# A nanobody against NADP-reducing hydrogenase subunit B

The target, from subunit B of a Bacillota NADP-reducing hydrogenase: MRTLEDLNKLRDKLQAEISIRERKQEITVNVSMGTCGIAAGARETMKTLIEEISSKNIKDIALTQTGCLGACQQEPLVQIQKGGEKVTYINVDQEKARQIVNRHLLEGKVIEQWTKPEE

The starting nanobody, numbered sequentially like the target: EVQLQASGGGFVQPGGSLRLSCAASGYSISVFSTGWFRQAPGKEREFVSAINVRDPSETYYADSVKGRFTISRDNSKNTVYLQMNSLRAEDTATYYCAPAAPLGDGEPDFFEEYWGQGTQVTVSS

Folding the sequences together gives this model.
Amino acid sequence: MRTLEDLNKLRDKLQAEISIRERKQEITVNVSMGTCGIAAGARETMKTLIEEISSKNIKDIALTQTGCLGACQQEPLVQIQKGGEKVTYINVDQEKARQIVNRHLLEGKVIEQWTKPEE
Amino acid sequence: EVQLQASGGGFVQPGGSLRLSCAASGYSISVFSTGWFRQAPGKEREFVSAINVRDPSETYYADSVKGRFTISRDNSKNTVYLQMNSLRAEDTATYYCAPAAPLGDGEPDFFEEYWGQGTQVTVSS
């Protein structure tokens, strides 16, 4: 019976495929940095994100920025996207940015009370 | 400590070439976009070039350097490069690199808190 050797080969192949898929999982963190966002402190928010992500050695995260997202009262907005999922946080000051890094990015826990209200 | 240190400057004749290097420490260049800017004594800081955090083909240039300068990056060396060709006297400046947030075409927001001492480029015959 050659099933043991066949099972070992299948296991090795599956482990390699899982490993490849896990390495390709990327997170994008976007900050609204149009005129409204900057007036509300988005530059300071972005600076805090750069420093927290760097100090925690978080890998596979890309910080980006956009212009105004049309929600000036809710700025700075911070959007976190992983795969097909997107979470938008509102009024993100420096302390919220630290908590988003520590809880959402490191622990995987969405901070629901800071998310953008549904349409 | 996050710091982006520029190097590779020097003296060169008009029409010459230099390649600058931006070495990041305490920070991965795959985390945020990186840009170059320059400042000559008594002049305002001027944007030179920036490169996208993930797509190395998405590059930005000031009009004054388009066609002469090329930005690139090597994530494995945690380094961004600026190849400067056809240098002119007006390119004389101290060159710095920093995390940069380009806002469409034009003038990115620079995070100069993280730059080092920069590197001097002098173009003179």

Every structure and binding outcome here is a computed prediction, not a measurement.

## CDR1 and the target's hydrophobic patch

The binder's Val31, in CDR1, rests against the target's Ile53 and Leu63 and forms a backbone hydrogen bond with Leu63. Is there any binding benefit from V31P? None: it is a predicted liability. Pro31 keeps the backbone bond and reaches Ile61, but stops packing against Leu63, while the binder's Tyr27 and Phe32 lose Ile50 and Met46, respectively. The rigid ring probably fits the loop less well, and the starting design remains the current lead.

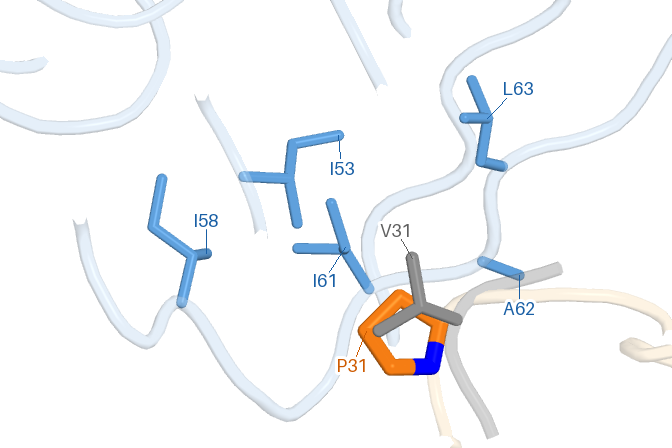
V31P near the target's Ile53, Ile61 and Leu63, with the old side chain gray, the new one orange and target residues blue. These views use one predicted model apiece and draw its polar contacts as dashes; the discussion ignores those that don't recur across predictions.

At the same valine, does V31L help, hurt or make no difference? It helps in the prediction, and this candidate becomes the current lead. Leu31 keeps valine's contacts and adds the target's Ile61. Its longer side chain likely fills more of the hydrophobic patch where helix meets strand.

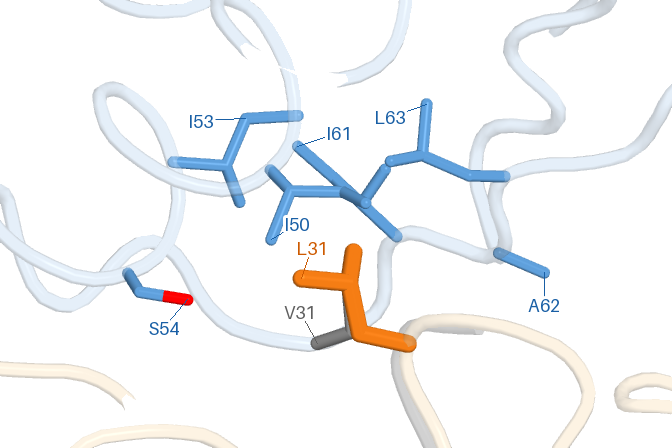
V31L beside the target's Ile53, Ile61 and Leu63.

The binder's Leu31 now spans that patch, while its Val53, in CDR2, only grazes the target's strand from Ala62 to Thr64. Does predicted binding go down with L31V+V53A? Yes, sharply. Val31 retains only Ile53, without the backbone bond, and Ala53 has no lasting contact. Giving up leucine probably explains part of the loss, and trimming its CDR2 neighbor may add to it.

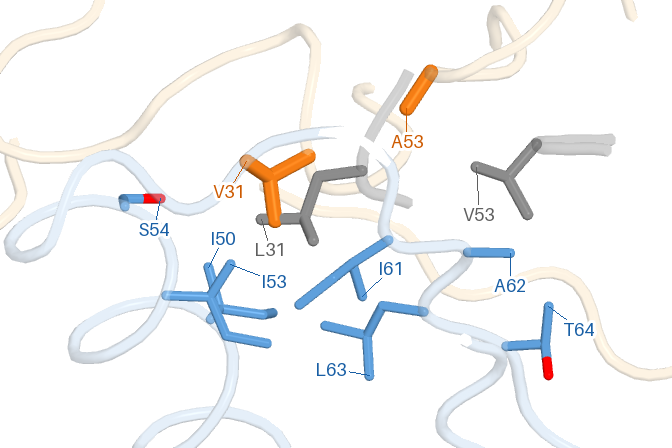
L31V+V53A near the target's Ile53, Ala62, Leu63 and Thr64.

L31W puts tryptophan where leucine meets the target's Ile53, Ile61 and Leu63. What verdict describes the predicted consequence? Collapse. No reliable binding position emerges, so there are no new contacts to read. The broad double ring may be too awkward for this site.

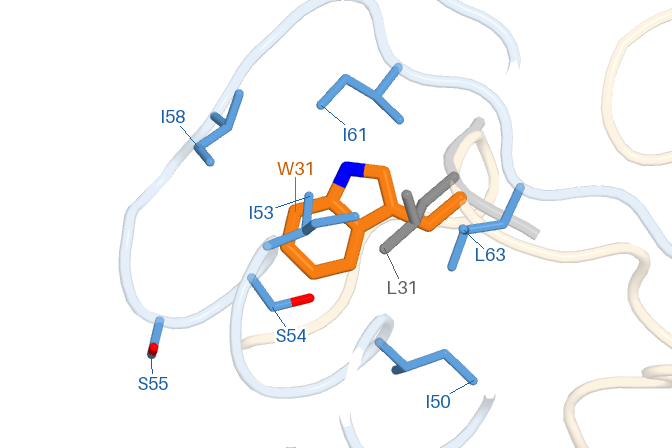
L31W, laid onto the earlier design's pose, near the target's Ile53, Ile61 and Leu63.

Besides Leu31, the binder uses Tyr27 against the target's Ile50, and Ala101, in CDR3, against Gln65. Does Y27Q+L31A+A101N bring any benefit? No, it is a large predicted liability. Gln27 only brushes the target, and Ala31 keeps just the backbone bond, though Asn101 still meets Gln65. The binder's Phe32 also loses Met46 and Leu63. Lost hydrophobic packing is the likely cause, but no single edit can be blamed.

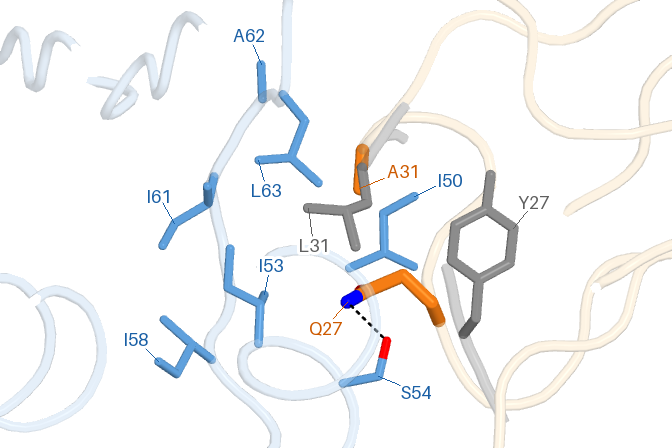
L31A and Y27Q near the target's Ile50, Ile53 and Leu63.

In CDR1, Gly26 skims the target's Ser54, Tyr27 lies on Ile50, and Phe32 covers Met46, Ile50 and Leu63. How does G26S+Y27F+F32Y rate: helpful, harmful or neutral? Harmful, by prediction. Ser26 and Phe27 make much the same contacts as before, while Tyr32 gives up Ile50 and gains a hydrogen bond to Gln65. That exchange does not clearly explain the decline.

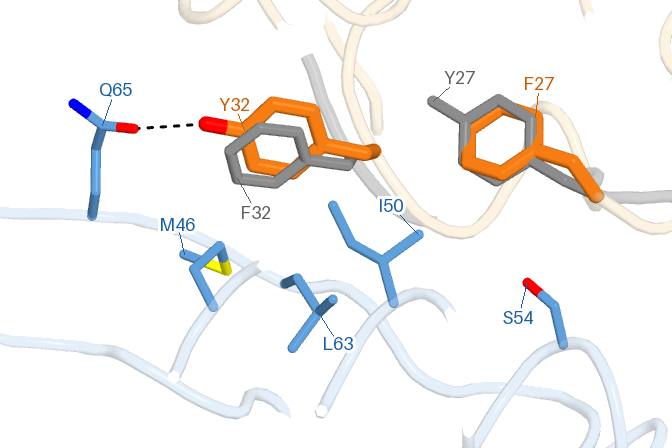
F32Y and Y27F near the target's Met46, Ile50, Leu63 and Gln65.

## CDR3, CDR2 and position 32

In CDR3, Leu103 lightly touches the target's Met33, Gln65 and Thr66. The binder's Tyr114 lies against Ile50 and Glu51 on the helix and hydrogen-bonds to Glu51. Does modelled binding fall with L103I+Y114H? Yes, a long way. Neither new residue holds a contact, the nanobody shifts, and its Asp109 loses a salt bridge to the target's Arg43. Histidine may be too short to replace tyrosine, although the edits are not separated here.

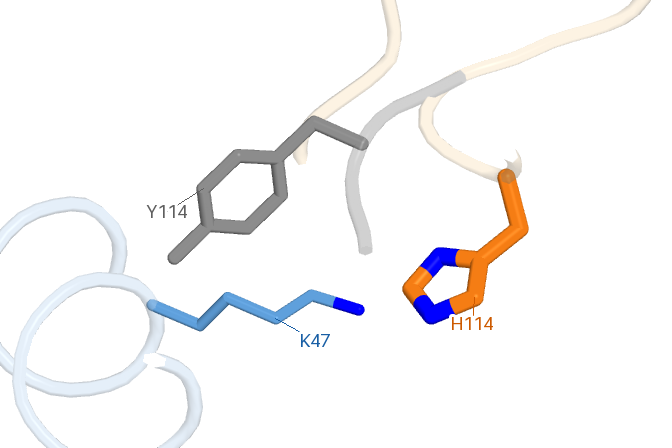
Y114H near the target's Lys47, with the old binder laid onto the new pose.

The binder's Phe32 sits on the target's Met46, Ile50 and Leu63. In CDR2, Arg54 leans on Ala62 and Pro56 has no regular partner. What is predicted for F32Y+R54L+P56A? Improvement, and all three edits enter the current lead. Tyr32 packs against Met46 and Leu63, Leu54 covers Ala62 and Thr64, and Ala56 stays clear of the target. Leucine may suit this uncharged stretch of strand better than arginine, but the credit belongs to the set.

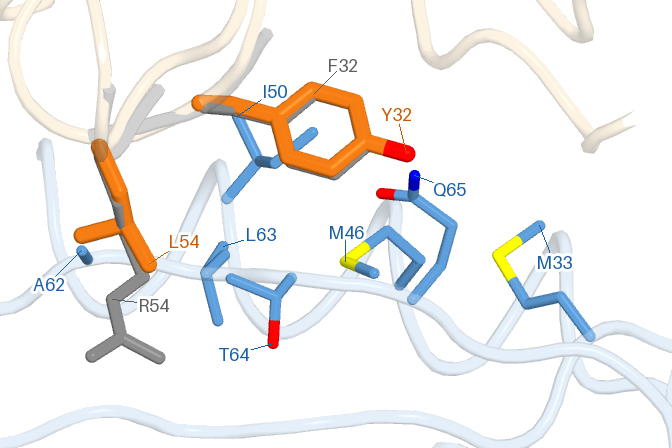
F32Y and R54L near the target's Met46, Ala62, Leu63 and Thr64.

The binder's Phe111, in CDR3, lies along the target's helix, touching Arg43, Met46, Lys47 and Ile50. Is anything gained from F111V? No, it is a predicted liability. Val111 reaches only Lys47, and Arg43 loses both its hydrogen bond to the binder's Phe110 backbone and its salt bridge to Glu113. The large ring probably supports those polar links as well as covering the helix.

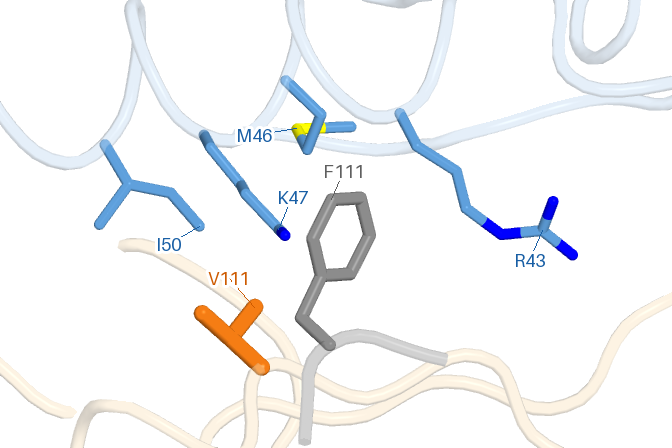
F111V beside the target's Arg43, Met46, Lys47 and Ile50.

The binder's Tyr32 contacts the target's Met46 and Leu63, its Asp109 pairs with Arg43, and its Tyr114 bonds to Glu51. Does Y32E+D109E+Y114I help, hurt or leave things level? It hurts badly in the prediction, leaving no dependable bound arrangement. A charge against hydrophobic residues is a plausible cause, as is losing the hydroxyl at 114, but their shares are unknown.

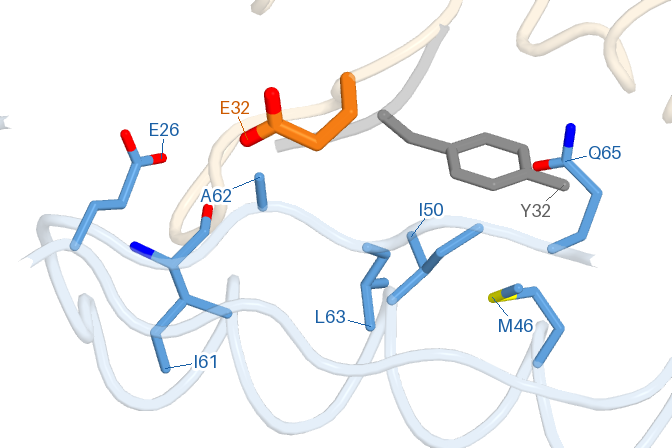
Y32E, laid onto the earlier design's pose, near the target's Met46, Ile50 and Leu63.

## The start of CDR1

The binder's Gly26 has only a glancing contact with the target's Ser54. Does G26A lower predicted binding? Yes, steeply, and the nanobody cannot be placed with confidence. The contacts do not explain this. Glycine may allow a useful backbone shape, though the earlier candidate with serine here did keep its pose.

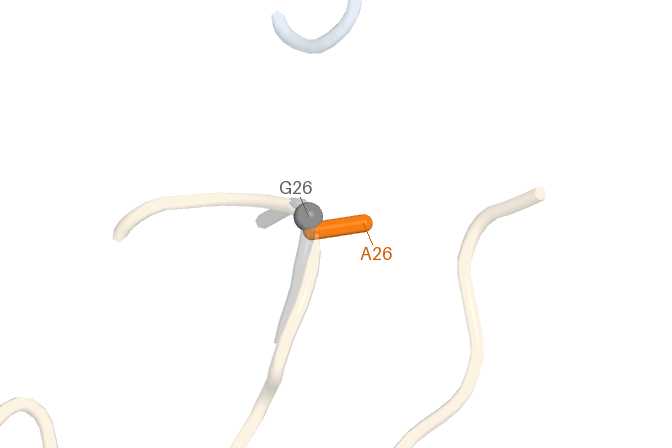
G26A, with no target residue close enough to be drawn.

Next door, the binder's Tyr27 rests on the target's Ile50. Which word sums up the modelled effect of Y27Q alone? Decline, and a large one, with no trustworthy pose. Glutamine probably cannot supply the flat hydrophobic face that tyrosine and phenylalanine both present to Ile50.

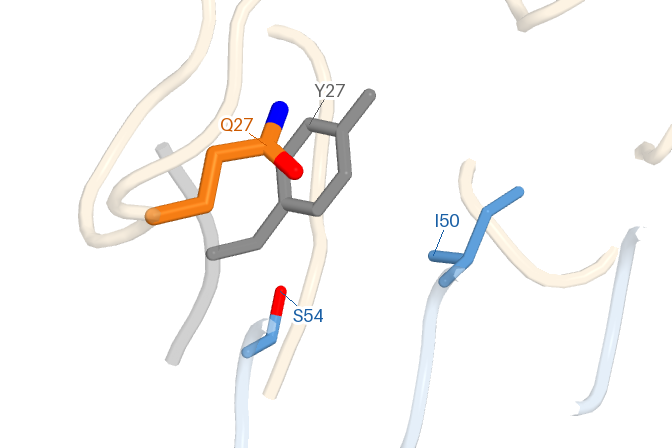
Y27Q near the target's Ile50 and Ser54.

## Around the target's Gln65 and Leu63

The binder's Ser33, in CDR1, has no persistent target contact, while Pro102, in CDR3, hydrogen-bonds through its backbone to the target's Gln65. Is there a benefit from S33N+P102I? Yes, a predicted benefit, and both edits join the current lead. Asn33 adds a hydrogen bond to Gln65, and Ile102 keeps the backbone bond. The binder's Tyr32 now also packs against Gln65, and its Ala101 against Met33. A better-satisfied glutamine may explain the gain, though neither edit is tested alone.

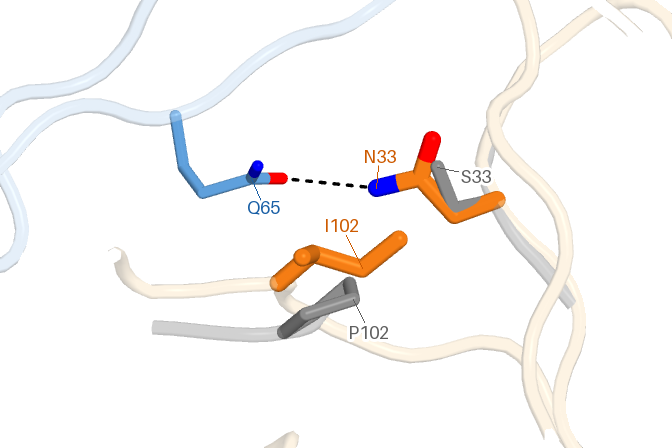
P102I and S33N beside the target's Gln65.

In the current lead, Tyr32 and Asn33 both hydrogen-bond to the target's Gln65, and the tyrosine also packs against Met46, Ile50 and Leu63 through Gln65. Is Y32F+N33T a help, a hindrance or neutral? A predicted hindrance. Phe32 keeps Met46, Leu63 and Gln65 but has no hydroxyl to bond with, and Thr33 loses touch with the target. The missing hydrogen bonds are the likely cost.

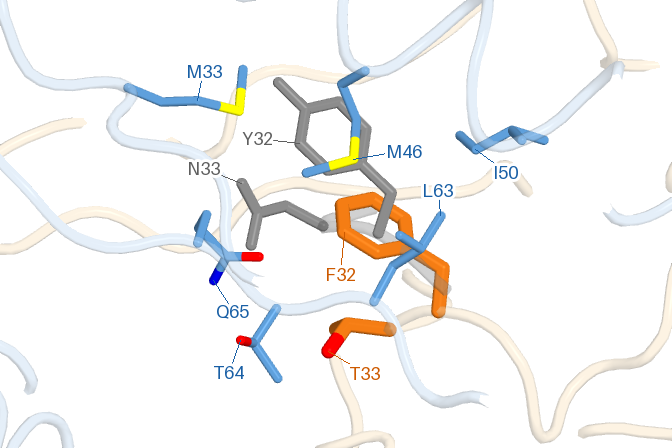
Y32F+N33T near the target's Met46, Leu63 and Gln65.

The binder's Leu31 still covers the target's Ile53, Ile61 and Leu63, and its Leu103 now leans on Gln65. Does predicted binding drop with L31Y+L103F? No, it stays about level, and the current lead is kept. Tyr31 holds the backbone bond to Leu63 but packs against Ile53, Ser54 and Ile58, hydrogen-bonding to the backbones of both isoleucines. Phe103 spreads over Met33, Gln65 and Thr66. Meanwhile the binder's Tyr32 loses Ile50 and its Leu54 loses Ala62, so gains and losses may cancel.

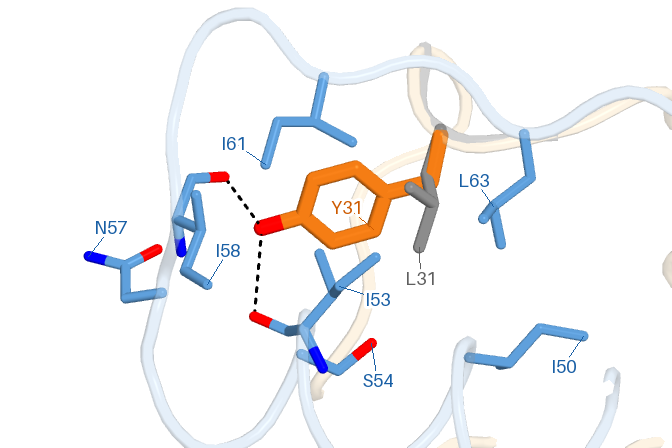
L31Y near the target's Ile53, Ser54, Ile58 and Leu63.

## The helix face and the strand beside it

The binder's Tyr114 packs against the target's Ile50 and Glu51, donating a hydrogen bond to the latter. What does Y114E do to predicted binding? Weakens. Glu114 makes no sustained contact, and the binder's Glu113 loses its salt bridge to Arg43 and ends up near Glu51, a like charge. This acidic part of the helix probably prefers a neutral donor to another carboxylate.

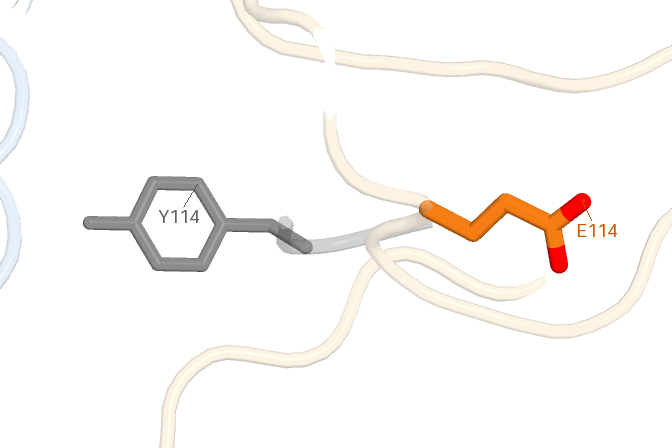
Y114E, with the old binder laid onto the new pose and no target residue close enough to be drawn.

The binder's Ser30 and Val53 just skim the target's strand around Ala62, while Tyr32 bridges helix and strand and bonds to Gln65. Does S30N+Y32W+V53A offer any benefit? None: the prediction is worse. Trp32 keeps the hydrogen bond and most of the packing, adding Met33 but losing Thr64. Asn30 remains marginal and Ala53 loses contact. The binder's Leu54 also leaves Thr64, and its Ala101 leaves Gln65. Either the bigger ring or the smaller residue at 53 could be loosening the fit along the strand.

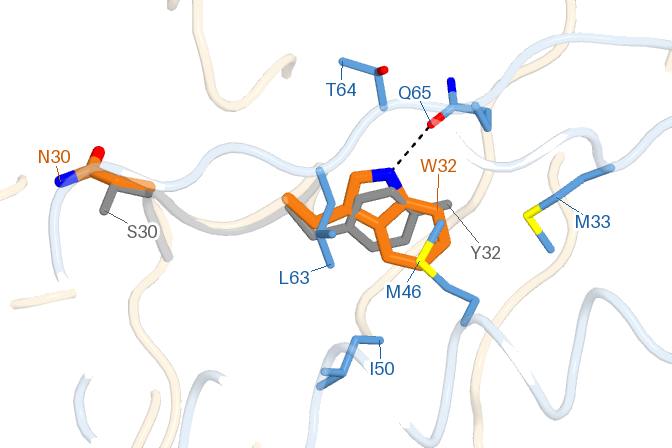
Y32W and S30N near the target's Met33, Met46, Leu63 and Gln65.

The binder's Tyr32 sits among the target's Met46, Ile50 and Leu63, and both it and the backbone of Ile102 bond to Gln65. Does Y32R+I102E help, hurt or change nothing? It is predicted to hurt severely, with no credible pose remaining. As with glutamate earlier, a charge at 32 may be poorly tolerated on this hydrophobic surface, but both candidates carry other edits.

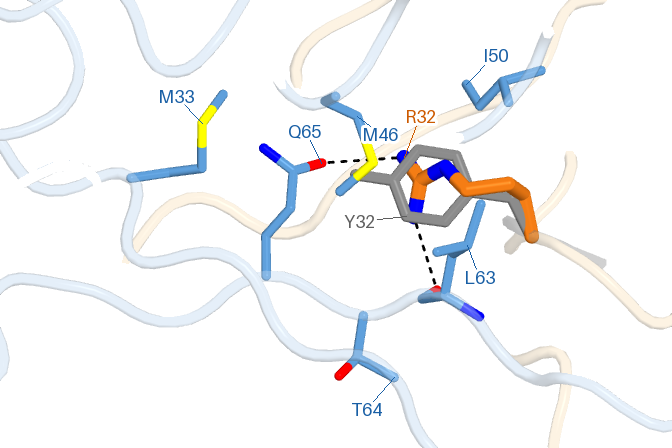
Y32R near the target's Met46, Ile50, Leu63 and Gln65.

## What this target wants

The best design overall carries V31L+F32Y+S33N+R54L+P56A+P102I. It has a confidently modelled interface and is predicted to bind far better than the starting nanobody.

Its sequence: EVQLQASGGGFVQPGGSLRLSCAASGYSISLYNTGWFRQAPGKEREFVSAINVLDASETYYADSVKGRFTISRDNSKNTVYLQMNSLRAEDTATYYCAPAAILGDGEPDFFEEYWGQGTQVTVSS

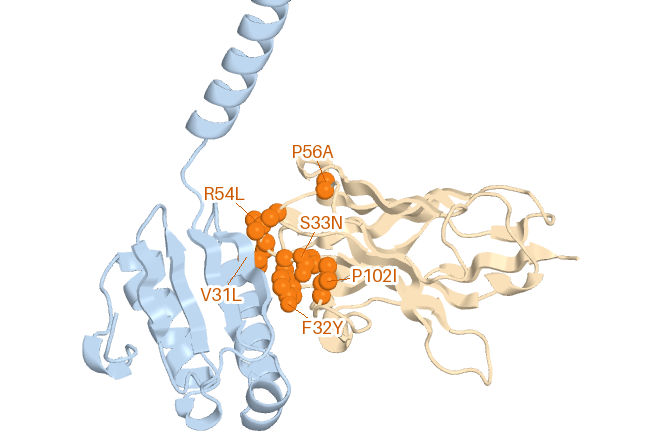
The final complex, with the target pale blue, the binder pale orange and side chains that differ from the start as orange spheres.

The predictions favor hydrophobic cover over the target's Met46, Ile50, Ile53, Ile61 and Leu63. In the binder, that means an aromatic ring at 27, tyrosine at 32 and leucine at 31, where tyrosine also holds level when paired with Phe103. The best design extends this cover to the target's Ala62 and Thr64 with Leu54.

At the target's Gln65, they favor hydrogen bonds from the binder's Tyr32, Asn33 and the backbone at 102. Along the helix, they favor the large ring of Phe111 and a tyrosine at 114 that can bond to Glu51, with the binder's acidic Asp109 and Glu113 facing the target's Arg43 and Lys47.

The single edits to avoid, by prediction, are alanine at 26, glutamine at 27, proline or tryptophan at 31, valine at 111 and glutamate at 114. Charges at 32 and alanine at 31 or 53 also look unfavorable, though that evidence comes only from combined edits.